Target, a ParE-like toxin from Sphingobacteriaceae: MADYKIKIHAEALDDIQSATDWYNEQSSGLGLRFQNQVVKQINKLKNSAQLYAVRYNEVRCLLIKKFPFMVHYTLDRSETEVIVFAVFHTSLHPKIWDKRK

Starting binder, an 87-residue minibinder: VTDPYDRLFLELVAELIAAGAIKSTSELPYAFEIFQRMSEIFKELELEQLAQTLEDYRETGEYIPPPPPLPESPVARVRRRLRRWRQ

The two are predicted to dock like this:
Amino acid sequence: MADYKIKIHAEALDDIQSATDWYNEQSSGLGLRFQNQVVKQINKLKNSAQLYAVRYNEVRCLLIKKFPFMVHYTLDRSETEVIVFAVFHTSLHPKIWDKRK
Amino acid sequence: VTDPYDRLFLELVAELIAAGAIKSTSELPYAFEIFQRMSEIFKELELEQLAQTLEDYRETGEYIPPPPPLPESPVARVRRRLRRWRQ
Repeated sequence: MADYKIKIHAEALDDIQSATDWYNEQSSGLGLRFQNQVVKQINKLKNSAQLYAVRYNEVRCLLIKKFPFMVHYTLDRSETEVIVFAVFHTSLHPKIWDKRK
Repeated sequence: VTDPYDRLFLELVAELIAAGAIKSTSELPYAFEIFQRMSEIFKELELEQLAQTLEDYRETGEYIPPPPPLPESPVARVRRRLRRWRQ
């Protein structure tokens, strides 16, 4: 049974905080909902990190349910660790939406 | 040059040169190939995120919008972080 230690890079923590602040500006309490969902999804990586395919440069991606964000992480198999280095939103560029009219 | 991905390539090249990862423009074909692969992957990730957003809306009836896009491309942000992390 895989049981990876989760390490979150400082820049990924900054990603989470920045999005939290923005969501709180939109609606009181929404930032807390975002943080709770992010933590819930990242914790799944403790025993499932190897199940998500490598997408680029050894990086794997995990979709965050309910919020339009994706966790970018790597596996360090020698240390049995997951390293989260980014939490990015992946919304389509506005010009792409205009072309779909 | 008005294509946002063309600007992202130029920004990536500038960062690679500034960081010492490539020495000169003679390494541009290699950098261009890497950038194109990452750009294609990130377009796929955007579509996957859209599909998840639609499924979330179908399941809950709630649409939670993303924040506005950052000026720097996600490709450039990822490459900068991977370089710093590995050092």

ParE-like toxins are the toxin half of ParDE toxin-antitoxin systems. The site on this one combines a greasy patch (V59, L63, F69, F85, F88), acidic helix residues (E11, D15) and a rim of polar and basic ones (R55, K66, H89, T90).

The starting binder meets it with three elements. Helix 3 lays I41, F42 and L45 near the target's R55, Y56 and M70, and its Q49 near L63, P68 and T90. A proline-rich loop, residues 65 to 68, runs past W22, F69 and H89. Helix 4 brings V78 and L82 to the greasy patch and R77, R81 and R84 to the acidic residues.

Structures and outcomes here are all computed, not measured: each reported effect rests on how a structure prediction model rated the interface. Each candidate below was compared with the template, the best design so far.

### V75I, at the start of helix 4

This change swapped valine for isoleucine. Seemingly, the candidate's predicted affinity for the target was much higher than the template's, so I75 was kept. V75 had no lasting contact with the target; I75 made a slight one with the target's L92. The extra carbon may help a little there, but contacts also shifted elsewhere, with binder Q49 gaining a hydrogen bond to H89, so the size of the gain isn't fully explained.

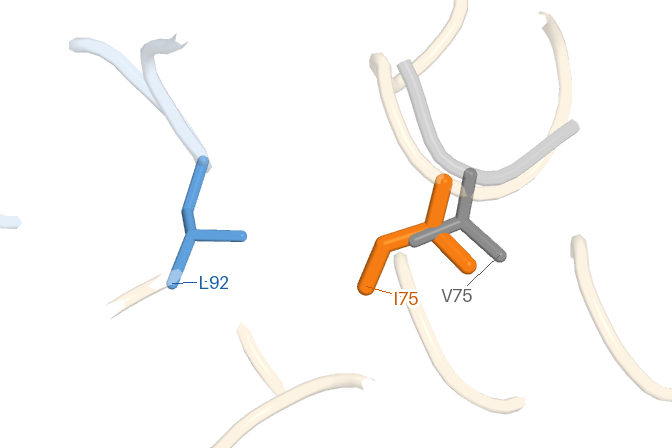
Close-up of V75I, with the old side chain in gray, the new one in orange and the target's L92 in blue. The close-ups each come from a single predicted structure, whose polar contacts are dashed; only those that persist from model to model count as bonds in the text.

### I75P, at the start of helix 4

Here the new isoleucine became proline. Per the model, the change probably lowered affinity for the target by a wide margin, and the template stayed as it was. I75 had only brushed the target's L92, and with P75 the model settled on no reliable placement of the binder. So little contact was at stake that the cause may lie in proline's rigid backbone rather than in lost packing.

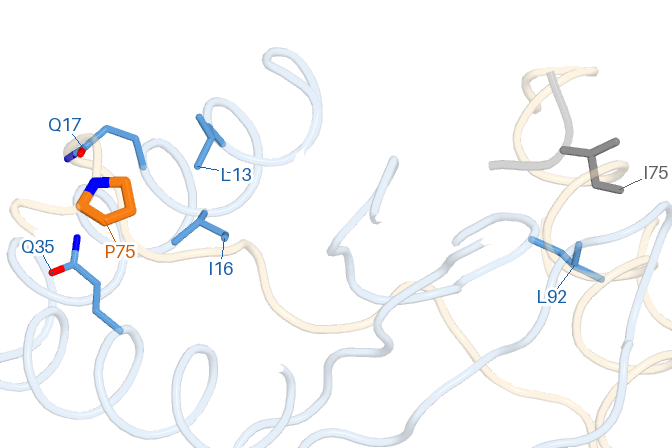
Close-up of I75P, with the variant laid onto the earlier design's pose, near the target's L13, I16, Q17, Q35 and L92.

### R77Y, on helix 4

Arginine gave way to tyrosine. Against the target, this candidate was predicted to perform far worse than the template, and it was dropped. R77 lay against the target's F88, and in the starting design it had also formed a salt bridge with D15. No trustworthy pose emerged for Y77. Tyrosine could still stack on F88, but it lacks the positive charge that suits this acidic neighborhood, which may be why it failed.

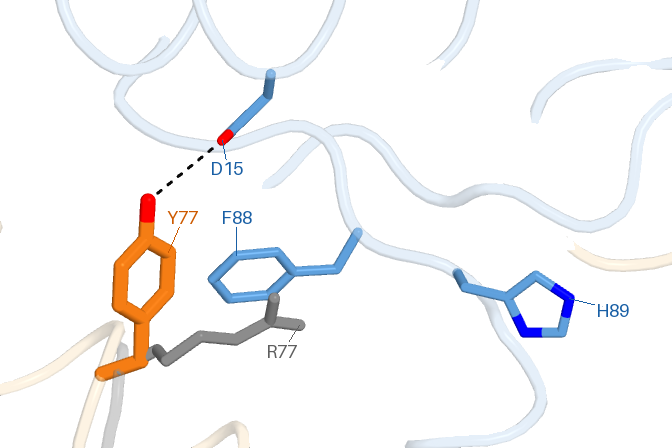
Close-up of R77Y, near the target's D15, F88 and H89.

### E44A, on helix 3

This change cut glutamate back to alanine. Relative to the template, it made the binder a roughly equivalent one by prediction, and the template was left alone. E44 had formed a salt bridge with the target's R55; A44 only grazed that residue. The binder's E48 had also paired with R55 in the starting design, which might make the charge at 44 partly redundant.

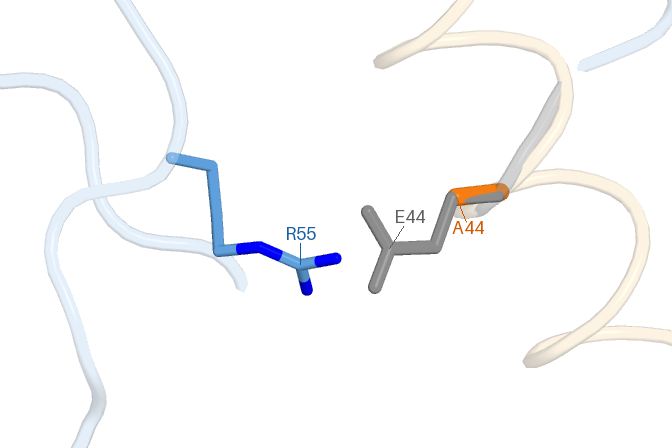
Close-up of E44A, near the target's R55.

### T60E, at the end of helix 3

Threonine was replaced by glutamate. Seemingly, the candidate's predicted affinity was far lower than the template's, so T60 remained. T60 rested against the target's K66. A negative charge beside a lysine looks sensible on paper, yet the model could not place this variant with confidence, and the contacts do not say why.

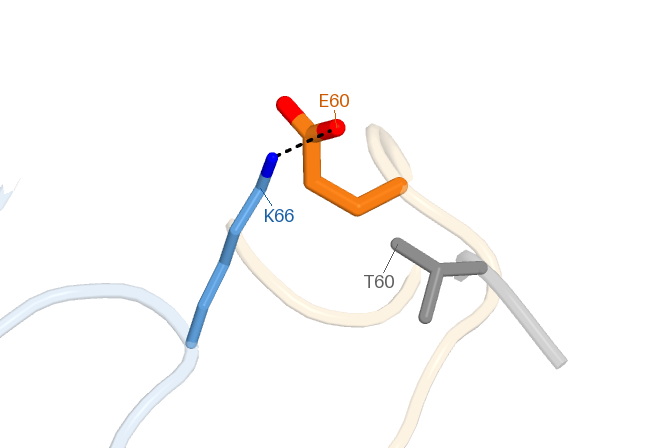
Close-up of T60E, near the target's K66.

### Q49A, on helix 3

Glutamine was trimmed to alanine. Per the model, this probably lowered affinity for the target, a plain loss, and Q49 stayed. Q49 had touched the target's P68, H89 and T90, with hydrogen bonds to H89 and to the backbone of T90. A49 kept only the contact with T90. Some neighbors gained contacts, including binder P67 against H89, but apparently not enough to replace the lost polar side chain.

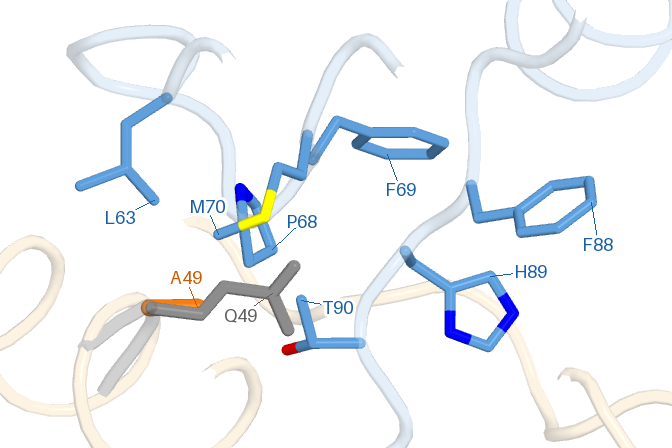
Close-up of Q49A, near the target's L63, P68, F69, M70, F88, H89 and T90.

### R81K, on helix 4

This was a swap of one positive charge for another. Against the target, the candidate was predicted to perform far worse than the template, and it was not kept. R81 had packed on the target's E11 and F85, bridged to D15 and hydrogen-bonded to the backbone of F85. K81 held on to D15 but lost F85 altogether. Charge alone seems insufficient here; arginine's larger, flatter end group may be what lets it serve both neighbors.

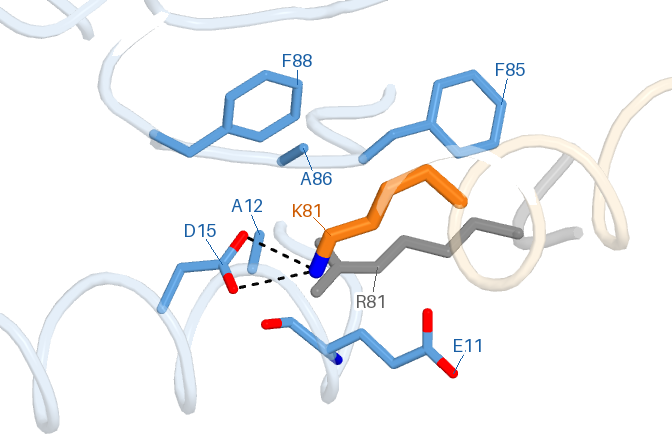
Close-up of R81K, near the target's E11, A12, D15, F85, A86 and F88.

### I75W, at the start of helix 4

Position 75 came up again, this time with tryptophan. Relative to the template, the change made the binder a plainly poorer one by prediction, so I75 held its place. W75 found no lasting contact with the target, not even the light touch on L92, and binder F42 lost its contacts with H72 and T90. The big ring is probably too bulky to settle here.

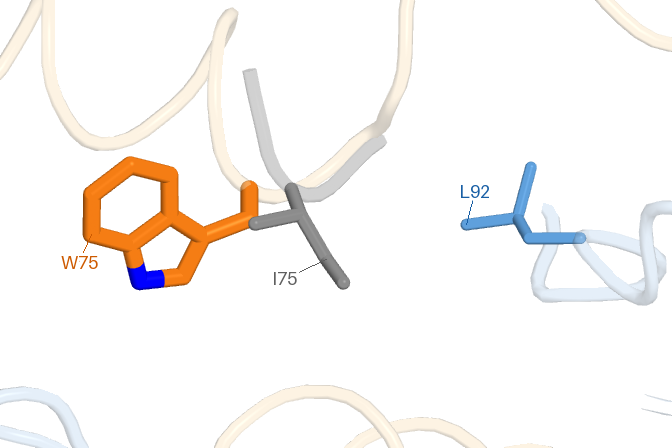
Close-up of I75W, near the target's L92.

### L82Y, on helix 4

Leucine became tyrosine. Seemingly, the candidate's predicted affinity was lower than the template's, and L82 was retained. L82 had packed against the target's Y56, V59 and F85; Y82 kept V59, picked up N57 and lost the other two. A compact greasy side chain probably suits this pocket better than a larger one with a polar tip. Binder W85 also lost a hydrogen bond to E11, but so did the evenly matched E44A, so that loss explains little.

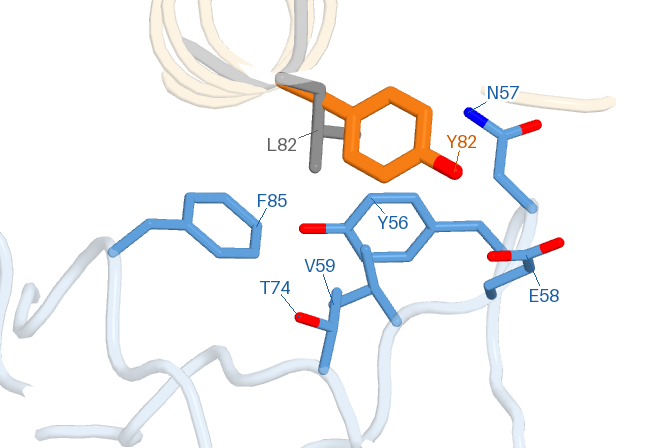
Close-up of L82Y, near the target's Y56, N57, E58, V59, T74 and F85.

### Q49Y, on helix 3

Glutamine 49 was changed once more, now to tyrosine. Per the model, this probably lowered affinity for the target severely, and the template was unchanged. Q49's packing on P68, H89 and T90 and its two hydrogen bonds had no counterpart, because the model gave Y49 no dependable pose. Since alanine also fell short here, a bulky ring may simply be a harder misfit than a side chain that is too small.

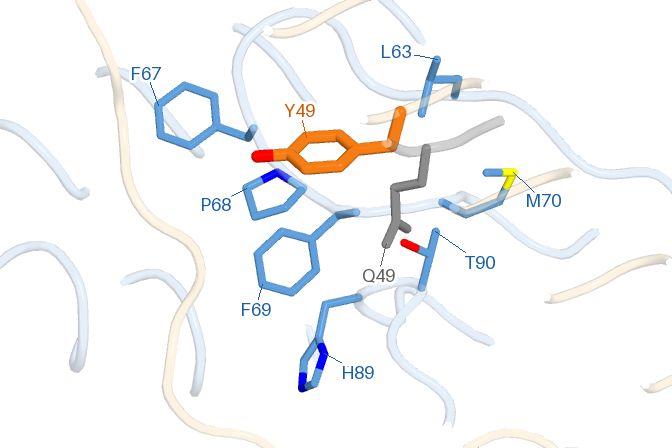
Close-up of Q49Y, near the target's L63, F67, P68, F69, M70, H89 and T90.

### P67L, in the proline-rich loop

One loop proline was exchanged for leucine. Against the target, the candidate was predicted to perform far worse than the template, and P67 stayed. P67 had lain against the target's W22 and F69. Leucine is just as greasy, yet the model lost confidence in the pose, so proline's stiffness may matter more here than its oiliness.

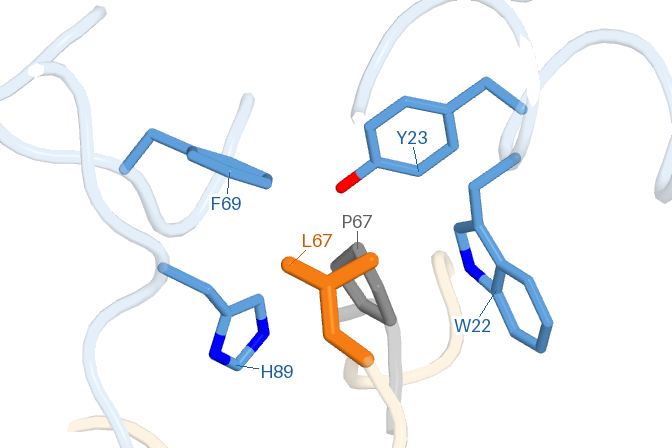
Close-up of P67L, near the target's W22, Y23, F69 and H89.

### V78F, on helix 4

Valine was enlarged to phenylalanine. Relative to the template, this made the binder a far poorer one by prediction, and it was set aside. V78 had nestled among the target's Y56, F85 and F88. With F78 no convincing pose remained, perhaps because there is no room for another ring among three.

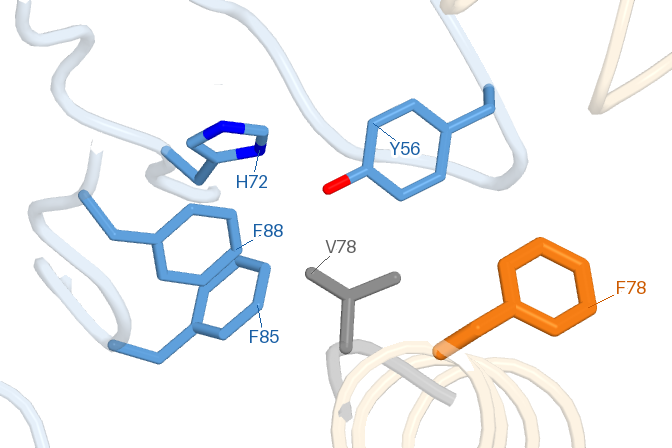
Close-up of V78F, with the variant laid onto the earlier design's pose, near the target's Y56, H72, F85 and F88.

### V78A, on helix 4

The same valine was next shrunk to alanine. Seemingly, the candidate's predicted affinity was far lower than the template's, so V78 was kept. A78 still reached Y56, F85 and F88, and added H72, so a simple tally of neighbors misses the problem. The smaller side chain probably fills the space less well; binder I41 also lost R55, and F42 lost H72 and T90.

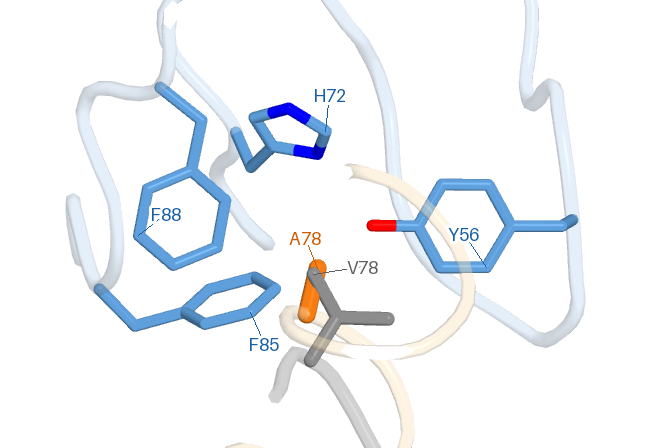
Close-up of V78A, near the target's Y56, H72, F85 and F88.

### I64F, in the loop after helix 3

Isoleucine was replaced by phenylalanine. Per the model, this probably did not alter affinity for the target to any real degree, and the template kept I64. I64 had packed on the target's Y23 and F67; F64 kept F67 and traded Y23 for L30 and R33. One greasy side chain seems to do about as well as the other.

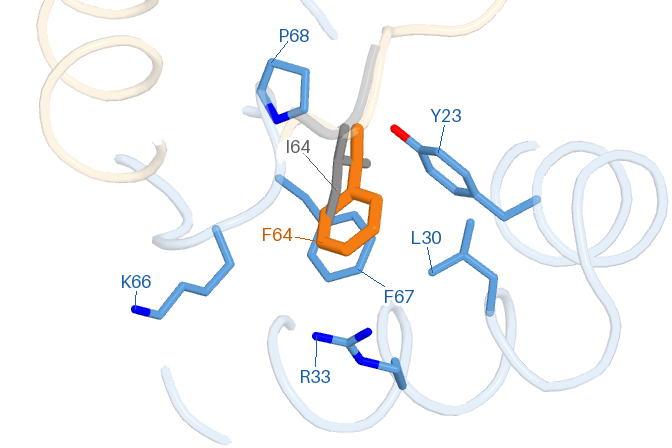
Close-up of I64F, near the target's Y23, L30, R33, K66, F67 and P68.

### E46K, on helix 3

This change reversed a charge, glutamate to lysine. Against the target, the candidate was predicted to perform better than the template, and K46 was carried forward. E46 had packed on the target's S91; K46 packed on T90 and hydrogen-bonded to its backbone. That new bond may help, but the whole pose shifted: binder L12 gained L92, while M38 and F42 lost Y56. The gain can't be pinned on the lysine's own contacts.

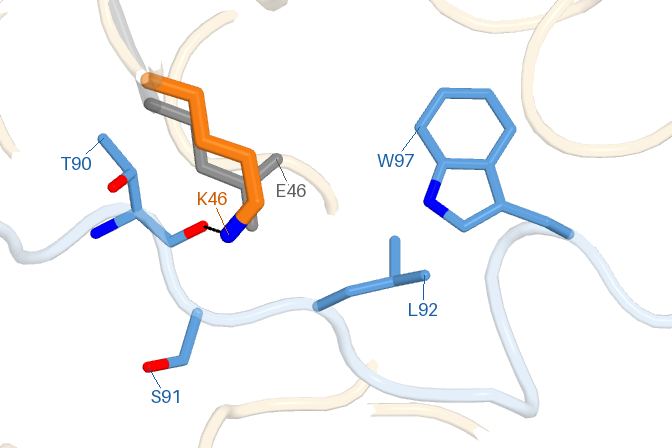
Close-up of E46K, near the target's T90, S91, L92 and W97.

### M38Y, in the loop before helix 3

Methionine was changed to tyrosine. Relative to the template, this made the binder a far poorer one by prediction, so M38 stayed. In the shifted pose M38 had no lasting contact with the target, and Y38 came back without a believable pose. The contacts offer no explanation.

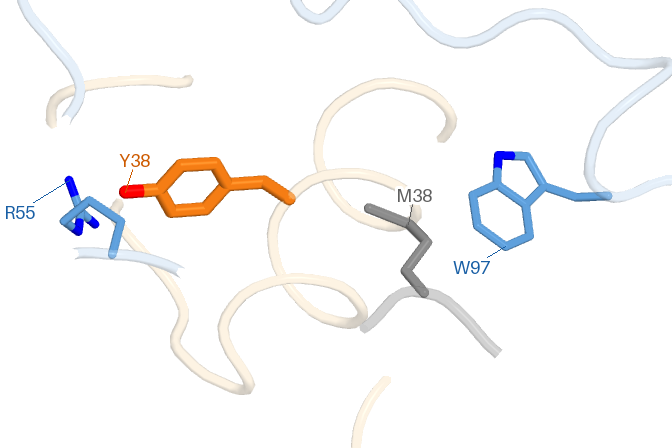
Close-up of M38Y, with the variant laid onto the earlier design's pose, near the target's R55 and W97.

### F42E, on helix 3

Phenylalanine was replaced by glutamate. Seemingly, the candidate's predicted affinity was higher than the template's, and E42 was kept. F42 had packed only on the target's T90, and E42 made no lasting contact at all. A charged side chain may be more at ease than a greasy ring where so little covers it. Elsewhere, binder Y30 and I34 gained P94 and I41 regained R55, while L12 lost L92.

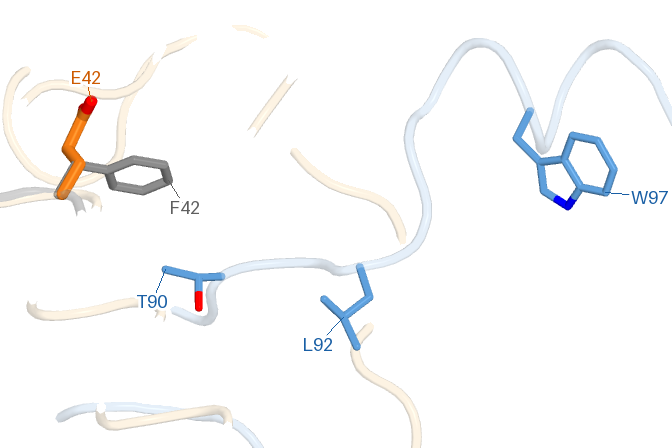
Close-up of F42E, near the target's T90, L92 and W97.

### The final design

The best design carries V75I, E46K and F42E, and it was predicted to be far better than the start, with a confident modelled interface.

Final binder: VTDPYDRLFLELVAELIAAGAIKSTSELPYAFEIFQRMSEIEKELKLEQLAQTLEDYRETGEYIPPPPPLPESPIARVRRRLRRWRQ

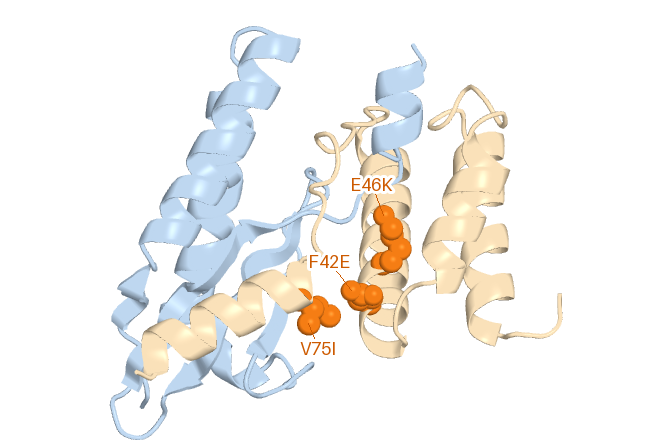
The whole final complex, with the target in pale blue, the binder in pale orange and the side chains that differ from the start as orange spheres.

### What this target wants from a binder

The predictions favor a helix 4 that is greasy on one side and basic on the other. Position 78 wants valine, since both larger and smaller side chains fell far behind, and 82 prefers leucine to tyrosine. Position 81 wants arginine specifically, to serve E11, D15 and F85 together; 77 also favored arginine over tyrosine. At 75, isoleucine beat valine, proline and tryptophan, though its contacts are slight.

On helix 3, position 49 wants glutamine, whose polar end suits the rim around P68 and T90. Lysine at 46 and glutamate at 42 were both favored, but contacts moved elsewhere each time, so the reasons remain uncertain. The salt bridge from E44 to R55 looks dispensable.

In the loop, P67 should stay proline against W22 and F69, while 64 accepts either isoleucine or phenylalanine. The predictions advise against adding aromatic bulk at 49, 75, 78 or 82, and against assuming that a matching charge is enough: T60E beside K66 and R81K beside D15 both fared far worse.